Swaps at the interface of a minibinder and orotate phosphoribosyltransferase

The starting design is a helical minibinder of 89 residues, and its target is orotate phosphoribosyltransferase. All structures and binding effects described here are predicted by computation, and none has been measured.

Target sequence: MKLESKKVVIQKKDEQVYSFLNHLENFQKLMPESIEKFEMLGADAFVFALKGMPEIALERAEASAYRQMVLKAKDGKIPFLLKVDLESISENETQVQFCFEGNFNPMMAMMIKSPIAKFIETLADKMTIL

Starting binder sequence: SEELYRAIGELLGLAEEAEEDIPNGEELLEEIEEKIEEVLEVMREEVAEASEEEAEELRQLVAFVLLGTRVTIEEVRERVEEYKRRSSQ

Folding the sequences together gives this model.
């Protein structure tokens, strides 16, 4: 399963956008407002959750400076990736797109596709108001 | 896990309905909250009887479903408030 957010343009240089994302604590600023818990697990991982609900944990995986950052599922039965692609459009404009990738059985994929799409669209939207 | 999948399917249907019927959004949001509680209860019951591996899979499923559902709730609530302002001028 592979899902992509809309592409958004940030009025900042790609190095600034990448630096923001590279400090993983800043993902708290991209979370939906209903998130109750956000905690760093060292500098390279974090966990977040809605009130009274199961946690989701992500950790740093791969990166290509100023072009892509990749987070992967930390602890969990089903592996997945959250990727952030950056493309410099001009000196002070950077295009950003989130991508979610994972292998889920057909039933689970059918149930989570729309929810995950909603989540990554929120991440993209939140990037535009920083 | 048939009961959990049924409850999730009903939740996703309510969420879609709420996005399509803003005039009735307050009532639908209440139904969504009640269904979320049902999904969580069913998940906890199945997790209690599952192996650790199966339990983690169920938690991941529910975590993703509810994460997206809460985004939908936030969006619908905003649209309902706007609808009310326009209708009660």
């Amino acid at each position: 399963m592979k899902l992509e957010s809309k592409k958004v343009v940030i009025q900042k240089k790609d190095e600034q956008v990448y630096s923001f994302l590279n400090h993983l604590e800043n993902f708290q600023k991209l979370m939906p407002e209903s998130i109750e818990k956000f905690e760093m697990l060292g500098a390279d991982a974090f966990v977040f959750a809605l009130k009274g609900m199961p946690e989701i944990a992500l950790e740093r995986a791969e990166a290509s400076a100023y072009r892509q950052m990749v987070l992967k599922a930390k602890d969990g039965k089903i592996p997945f990736l959250l990727k952030v692609d950056l493309e410099s459009i001009s000196e002070n404009e950077t295009q950003v797109q989130f991508c979610f990738e994972g292998n889920f059985n057909p039933m689970m994929a059918m149930m989570i596709k729309s929810p995950i799409a909603k989540f990554i669209e929120t991440l993209a939207d939140k990037m535009t108001i920083l | 896990s048939e009961e959990l999948y049924r409850a999730i399917g009903e939740l996703l249907g309510l969420a879609e309905e709420a996005e399509e019927d803003i005039p009735n959004g307050e009532e639908l949001l209440e139904e969504i909250e009640e269904k979320i509680e049902e999904v969580l209860e069913v998940m906890r019951e199945e997790v209690a009887e599952a192996s650790e591996e199966e339990a983690e899979e169920l938690r991941q499923l529910v975590a993703f479903v509810l994460l997206g559902t809460r985004v939908t709730i936030e969006e619908v609530r905003e649209r309902v408030e706007e609808y009310k302002r326009r209708s009660s001028q």

The binder lays its third helix across a largely hydrophobic surface. Its Phe64 sits among target Ile56, Phe80, Phe100, Ile112 and Ile116, and its Leu67 meets target Phe48 and Phe119. Near one end of this helix, Gln60 hydrogen-bonds to the backbone of target Lys77 and Ile78. Near the other, Glu74 hydrogen-bonds to the target loop at Glu33 and Ser34. The binder's first helix rests Tyr5, Ile8 and Leu12 against target Met111, while its second touches target Met53 and Pro54. Binder Glu19 and Glu75 form salt bridges with target Lys118.

1. L40W/E57M/V62I is predicted to leave the complex about as stable as with the starting design. Binder Trp40 reaches target Pro54 as well as Met53, but binder Met43 loses Pro54. Binder Met57 keeps target Ile78 and gives up Lys77, and position 62 has no steady contact before or after. Gains and losses may cancel, and the starting design is kept.

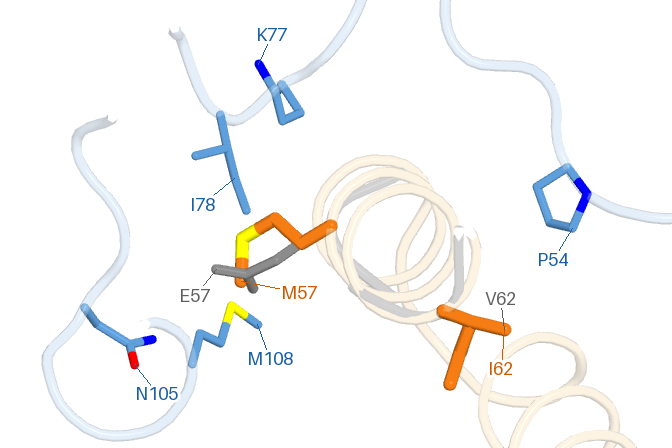
E57M and V62I near target Pro54, Lys77, Ile78 and Met108, with old side chains gray, new ones orange and target residues blue. These views use one predicted model apiece and draw its polar contacts as dashes; the text follows the consensus of the predictions, so the two can differ.

2. E57T/G68T/T72Y is predicted to destabilize the complex greatly. Binder Thr57 loses target Ile78. Binder Thr68 presses on target Pro115, Ile116 and Phe119, where glycine made little contact, and binder Tyr72 also meets Pro115. The added bulk may displace the binder's first helix, which loses contacts with target Met111 and Pro115, though no single swap can be blamed.

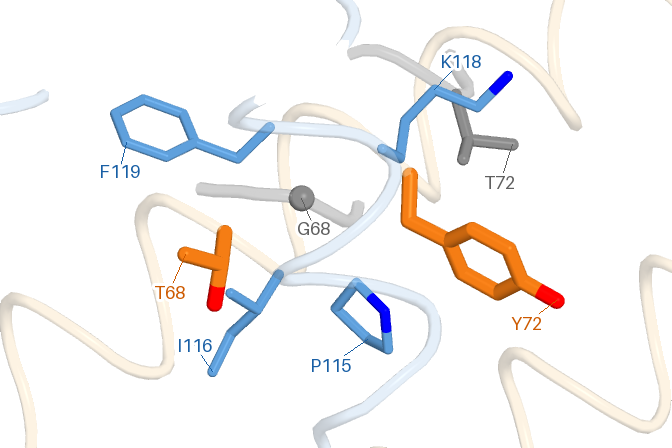
G68T and T72Y with target Pro115, Ile116, Lys118 and Phe119.

3. With E74D, predicted stability is essentially unchanged. The shorter acid still hydrogen-bonds to target Ser34 but no longer reaches the backbone of Glu33 and Ser34. Those backbone bonds seem to add little, perhaps because water competes for them.

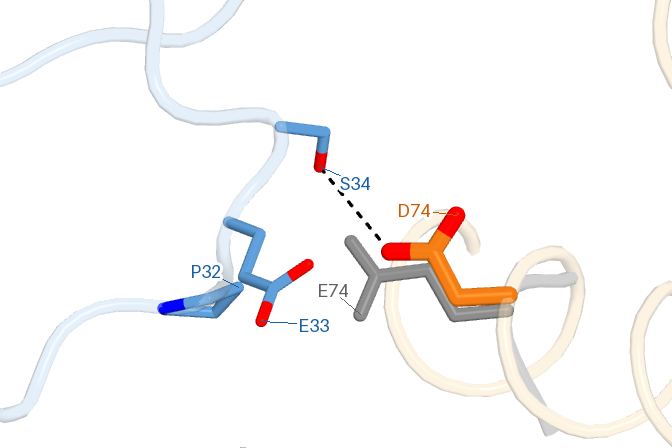
E74D beside target Pro32, Glu33 and Ser34.

4. F64M makes no appreciable difference to predicted stability. Methionine retains target Phe80, Ile112 and Ile116, and exchanges Ile56 and Phe100 for Phe104. The pocket appears to accept a flexible hydrophobic chain about as well as a ring.

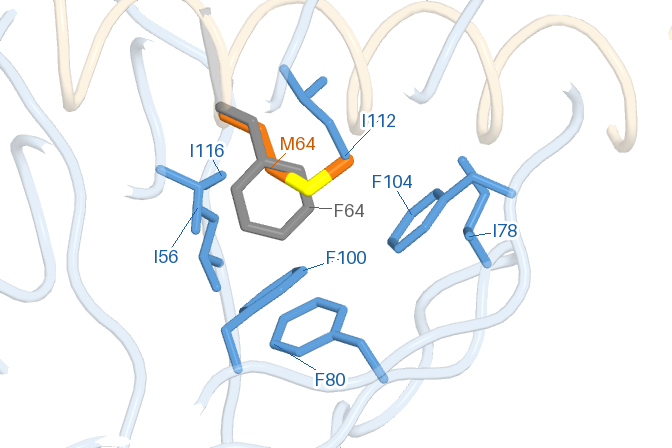
F64M among target Ile56, Phe80, Phe100, Phe104, Ile112 and Ile116.

5. The mutant L12D/E74Y/E75R is predicted to destabilize the complex. Binder Asp12 gives up leucine's packing on target Met111 and Pro115, and binder Tyr74 leans on target Glu33 without the former hydrogen bonds. Reversing the charge at binder position 75 removes its salt bridge to target Lys118. Any of these may contribute, and a carboxylate is a poor match for methionine and proline.

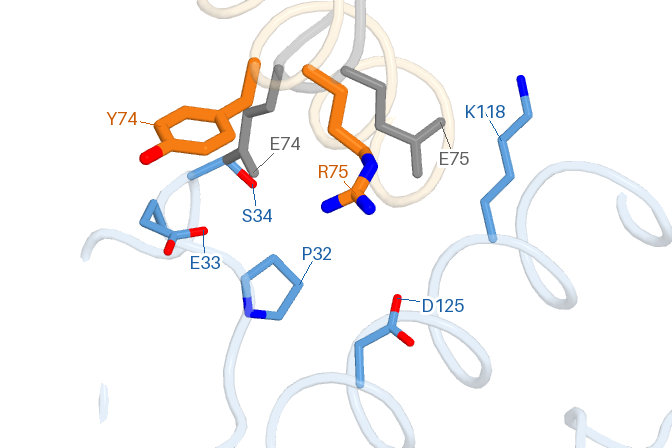
E74Y and E75R with target Glu33, Ser34, Lys118 and Asp125.

6. E57L/Q60L/E74D is predicted to stabilize the complex. Binder Leu57 and Leu60 both pack against target Ile78 and Met108, and Leu60 also reaches target Phe80. Glutamine's hydrogen bonds disappear, but binder Glu56 now bonds to the backbone of target Lys77. Binder Asp74 only grazes its loop. Since E74D alone is neutral, the gain probably comes from one or both leucines covering nonpolar surface. This mutant becomes the best design so far, and all three swaps carry forward.

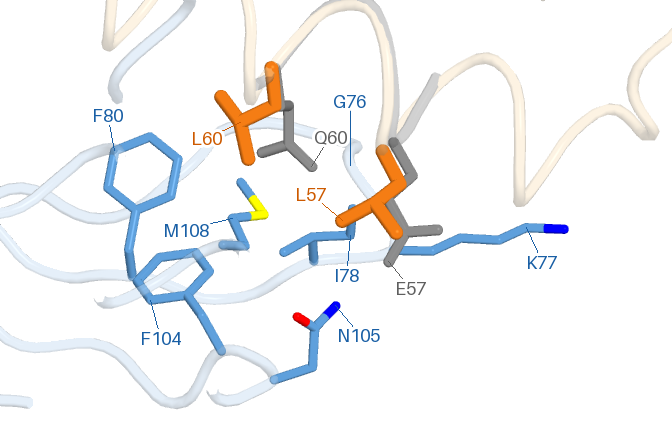
Q60L and E57L near target Lys77, Ile78, Phe80 and Met108.

7. T72V neither stabilizes nor destabilizes the modelled complex appreciably. Valine has nearly the shape of threonine and lies against target Lys118 as threonine does, so the hydroxyl seems dispensable. The swap is not kept.

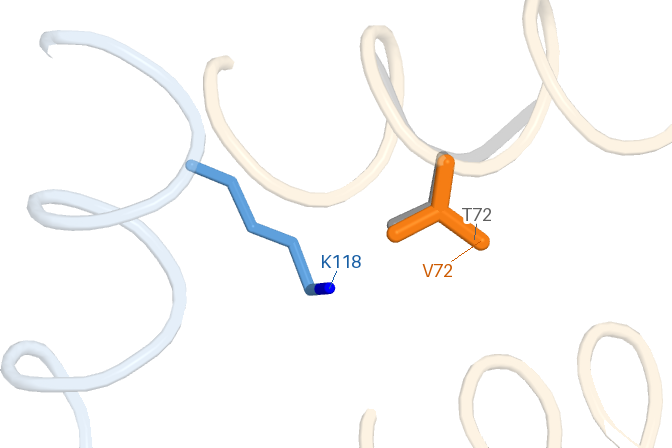
T72V next to target Lys118.

8. The swap I8A is predicted to stabilize the complex. Isoleucine packs against target Met111, whereas alanine hardly reaches it, and binder Tyr5 gains target Met108. The smaller side chain may let the binder's first helix settle more comfortably against these methionines. Ala8 joins the best design so far.

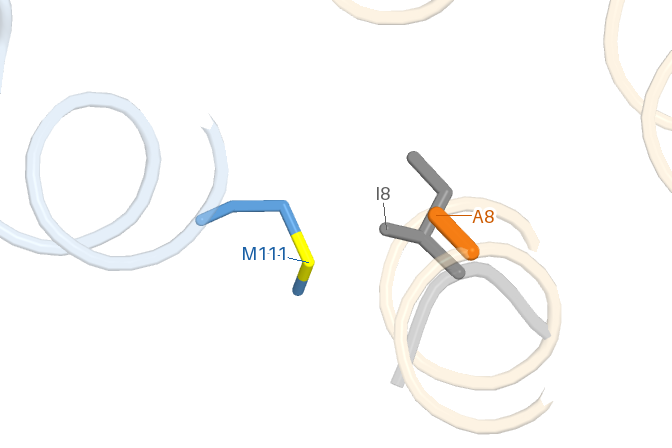
I8A next to target Met111.

9. Predicted stability holds level with E49R. Neither glutamate nor arginine at this site on the binder's second helix makes lasting contact with the target, which probably explains the indifference to charge. Glutamate stays.

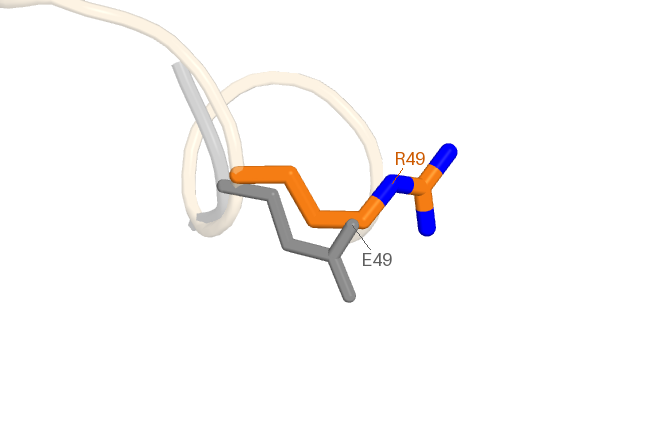
E49R, with no target residue near enough to draw.

10. E53G also has little predicted effect on the complex. In the best design so far, binder Glu53 only brushes target Lys77, so glycine, which makes no steady contact, has little to forfeit. The swap is not carried forward.

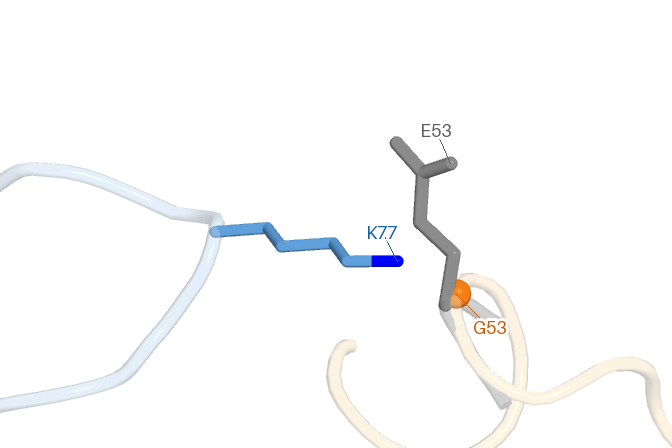
E53G near target Lys77.

11. R59Y/L60V/F64Y is predicted to destabilize the complex severely. Binder Tyr59 keeps arginine's contact with target Pro54, but binder Val60 falls short of target Phe80. Binder Tyr64 remains in the pocket, losing target Ile56 and bringing a hydroxyl among nonpolar side chains. Burying that polar group and shortening position 60 are both plausible costs, which this mutant cannot separate.

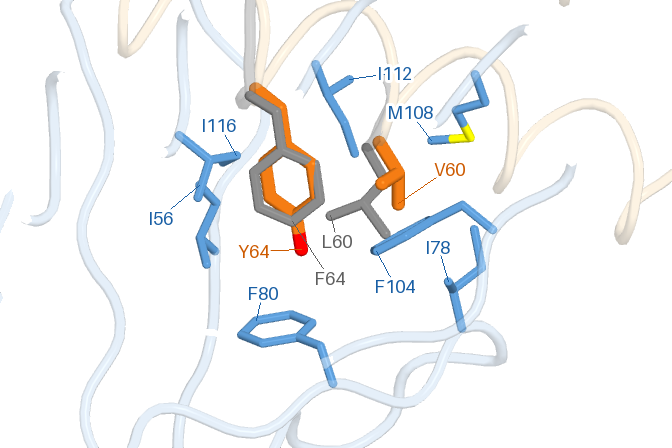
F64Y and L60V among target Ile56, Ile78, Phe80, Phe104, Met108 and Ile112.

12. For E19Q/E56V/R59D, the prediction is a destabilized complex. Binder Gln19 cannot form the salt bridge to target Lys118. Binder Val56 still touches target Ile78 but loses the hydrogen bonds to the backbone of Lys77 and Ile78, while binder Asp59 stays on target Pro54. The lost polar interactions are a likely cause, in unknown shares.

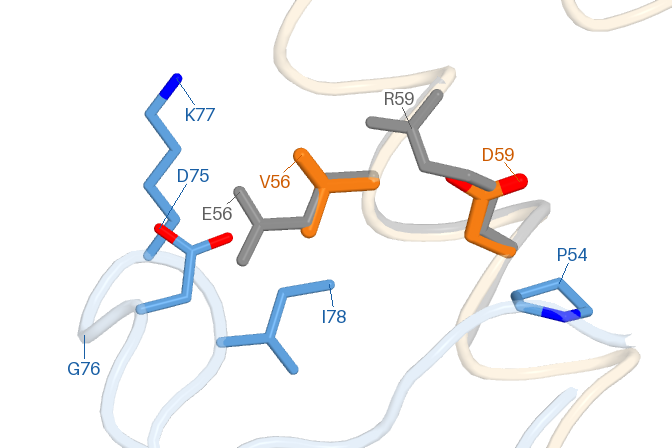
E56V and R59D with target Pro54, Gly76, Lys77 and Ile78.

13. L57I leaves computed stability about where it is. Isoleucine holds target Ile78 and lets go of Met108, which binder Tyr5, Leu60 and Leu61 also cover. That overlap may explain the tolerance, and leucine is retained.

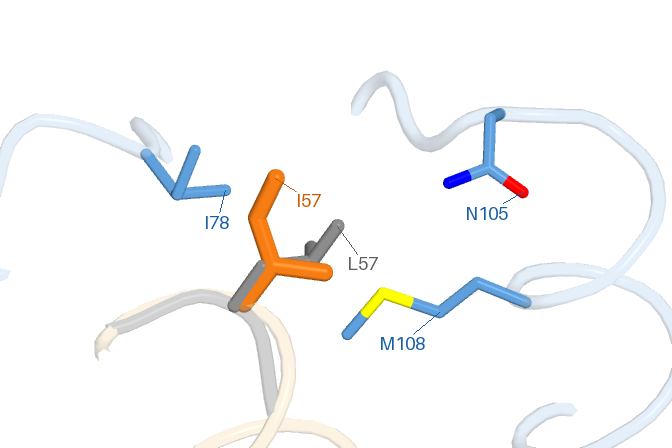
L57I beside target Ile78, Asn105 and Met108.

14. Y5N/L61Y/G68E is predicted to destabilize the complex greatly. Before the swaps, binder Tyr5 and Leu61 share target Met108 and Met111, and binder Gly68 lies near target Pro115 and Lys118. The mutant cannot be placed reliably on the target, so it has no trustworthy contacts to explain the result.

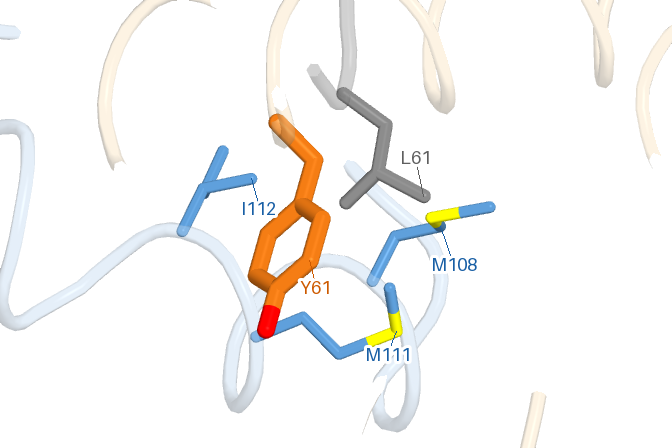
L61Y with target Met108, Met111 and Ile112.

15. Y5R strongly destabilizes the modelled complex. Tyrosine spans target Met107, Met108 and Met111, while arginine misses Met108. Farther away, binder Phe64 loses target Phe104, and binder Arg70 loses its hydrogen bond to the backbone of target Lys51. Methionines pack well against aromatic rings, and a flexible, charged chain is probably a poor substitute.

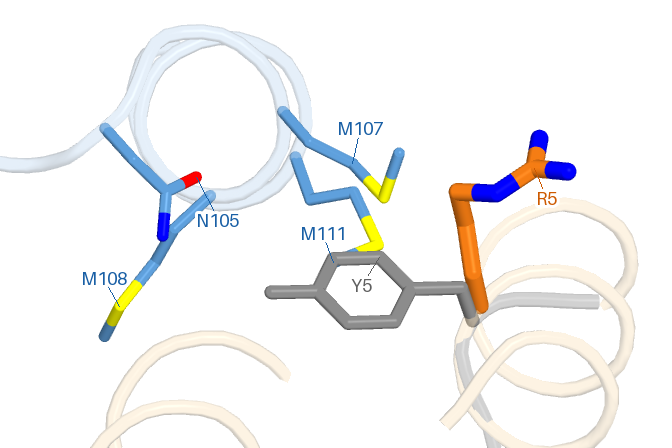
Y5R beside target Met107, Met108 and Met111.

16. A large destabilization is predicted for Y5V as well. Valine reaches only target Met107, and binder Phe64 and Arg70 again lose those distant contacts. Hydrophobicity alone therefore seems insufficient at binder position 5, where the reach and breadth of the ring appear to matter.

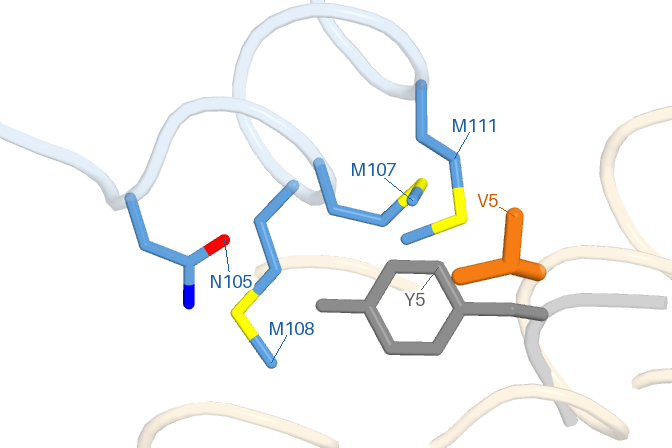
Y5V beside target Met107, Met108 and Met111.

17. E19K/E56N/L61N is predicted to destabilize the complex sharply. Binder Lys19 faces target Lys118 with a like charge, although binder Glu16 takes up a salt bridge there. Binder Asn56 loses the backbone bonds to target Lys77 and Ile78. Binder Asn61 sets a polar amide against target Met108, Met111 and Ile112, in a spot leucine had filled. Each change could plausibly cost stability.

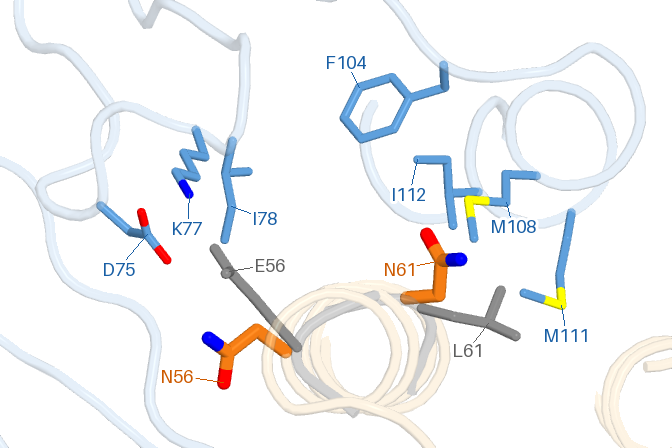
L61N and E56N with target Lys77, Ile78, Met108, Met111 and Ile112.

The best design overall is mutant 8, which carries I8A/E57L/Q60L/E74D. It is predicted to form a far more stable complex than the starting design, and its interface is modelled with confidence.

Final binder sequence: SEELYRAAGELLGLAEEAEEDIPNGEELLEEIEEKIEEVLEVMREEVAEASEEEAELLRLLVAFVLLGTRVTIDEVRERVEEYKRRSSQ

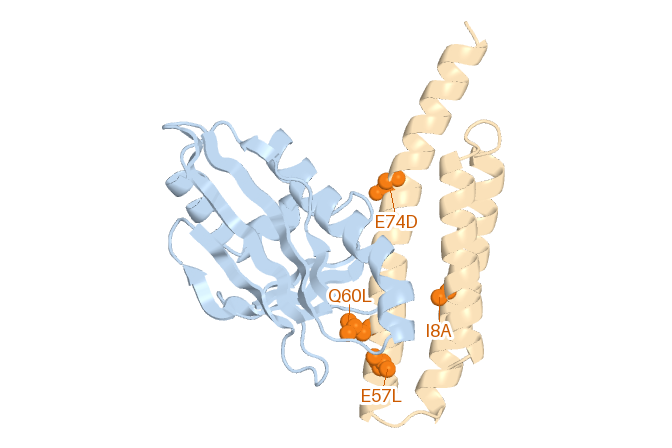
The whole final complex, with the target pale blue, the binder pale orange and side chains that differ from the start as orange spheres.

The predictions favor a binder whose third helix presents a continuous nonpolar face. Binder Leu57, Leu60 and Leu61 together cover target Ile78, Phe80, Met108 and Met111, with isoleucine acceptable at 57. Phenylalanine or methionine at binder position 64 fills the hydrophobic pocket, and Leu67, never varied, extends this face to target Phe48 and Phe119. On the binder's first helix, single swaps favor tyrosine at 5, across the target's methionine cluster, and a small alanine at 8.

Around that core, the predictions favor keeping binder Glu19 opposite target Lys118 and binder Glu56 against the backbone of target Lys77 and Ile78, though this evidence comes from combined swaps. Binder positions 49, 53, 72 and 74 tolerate the single swaps tried. The clearest things to avoid are arginine and valine at position 5. Combined swaps also caution against polar groups at 12, 61 and 64, a shorter side chain at 60, and added bulk at 68.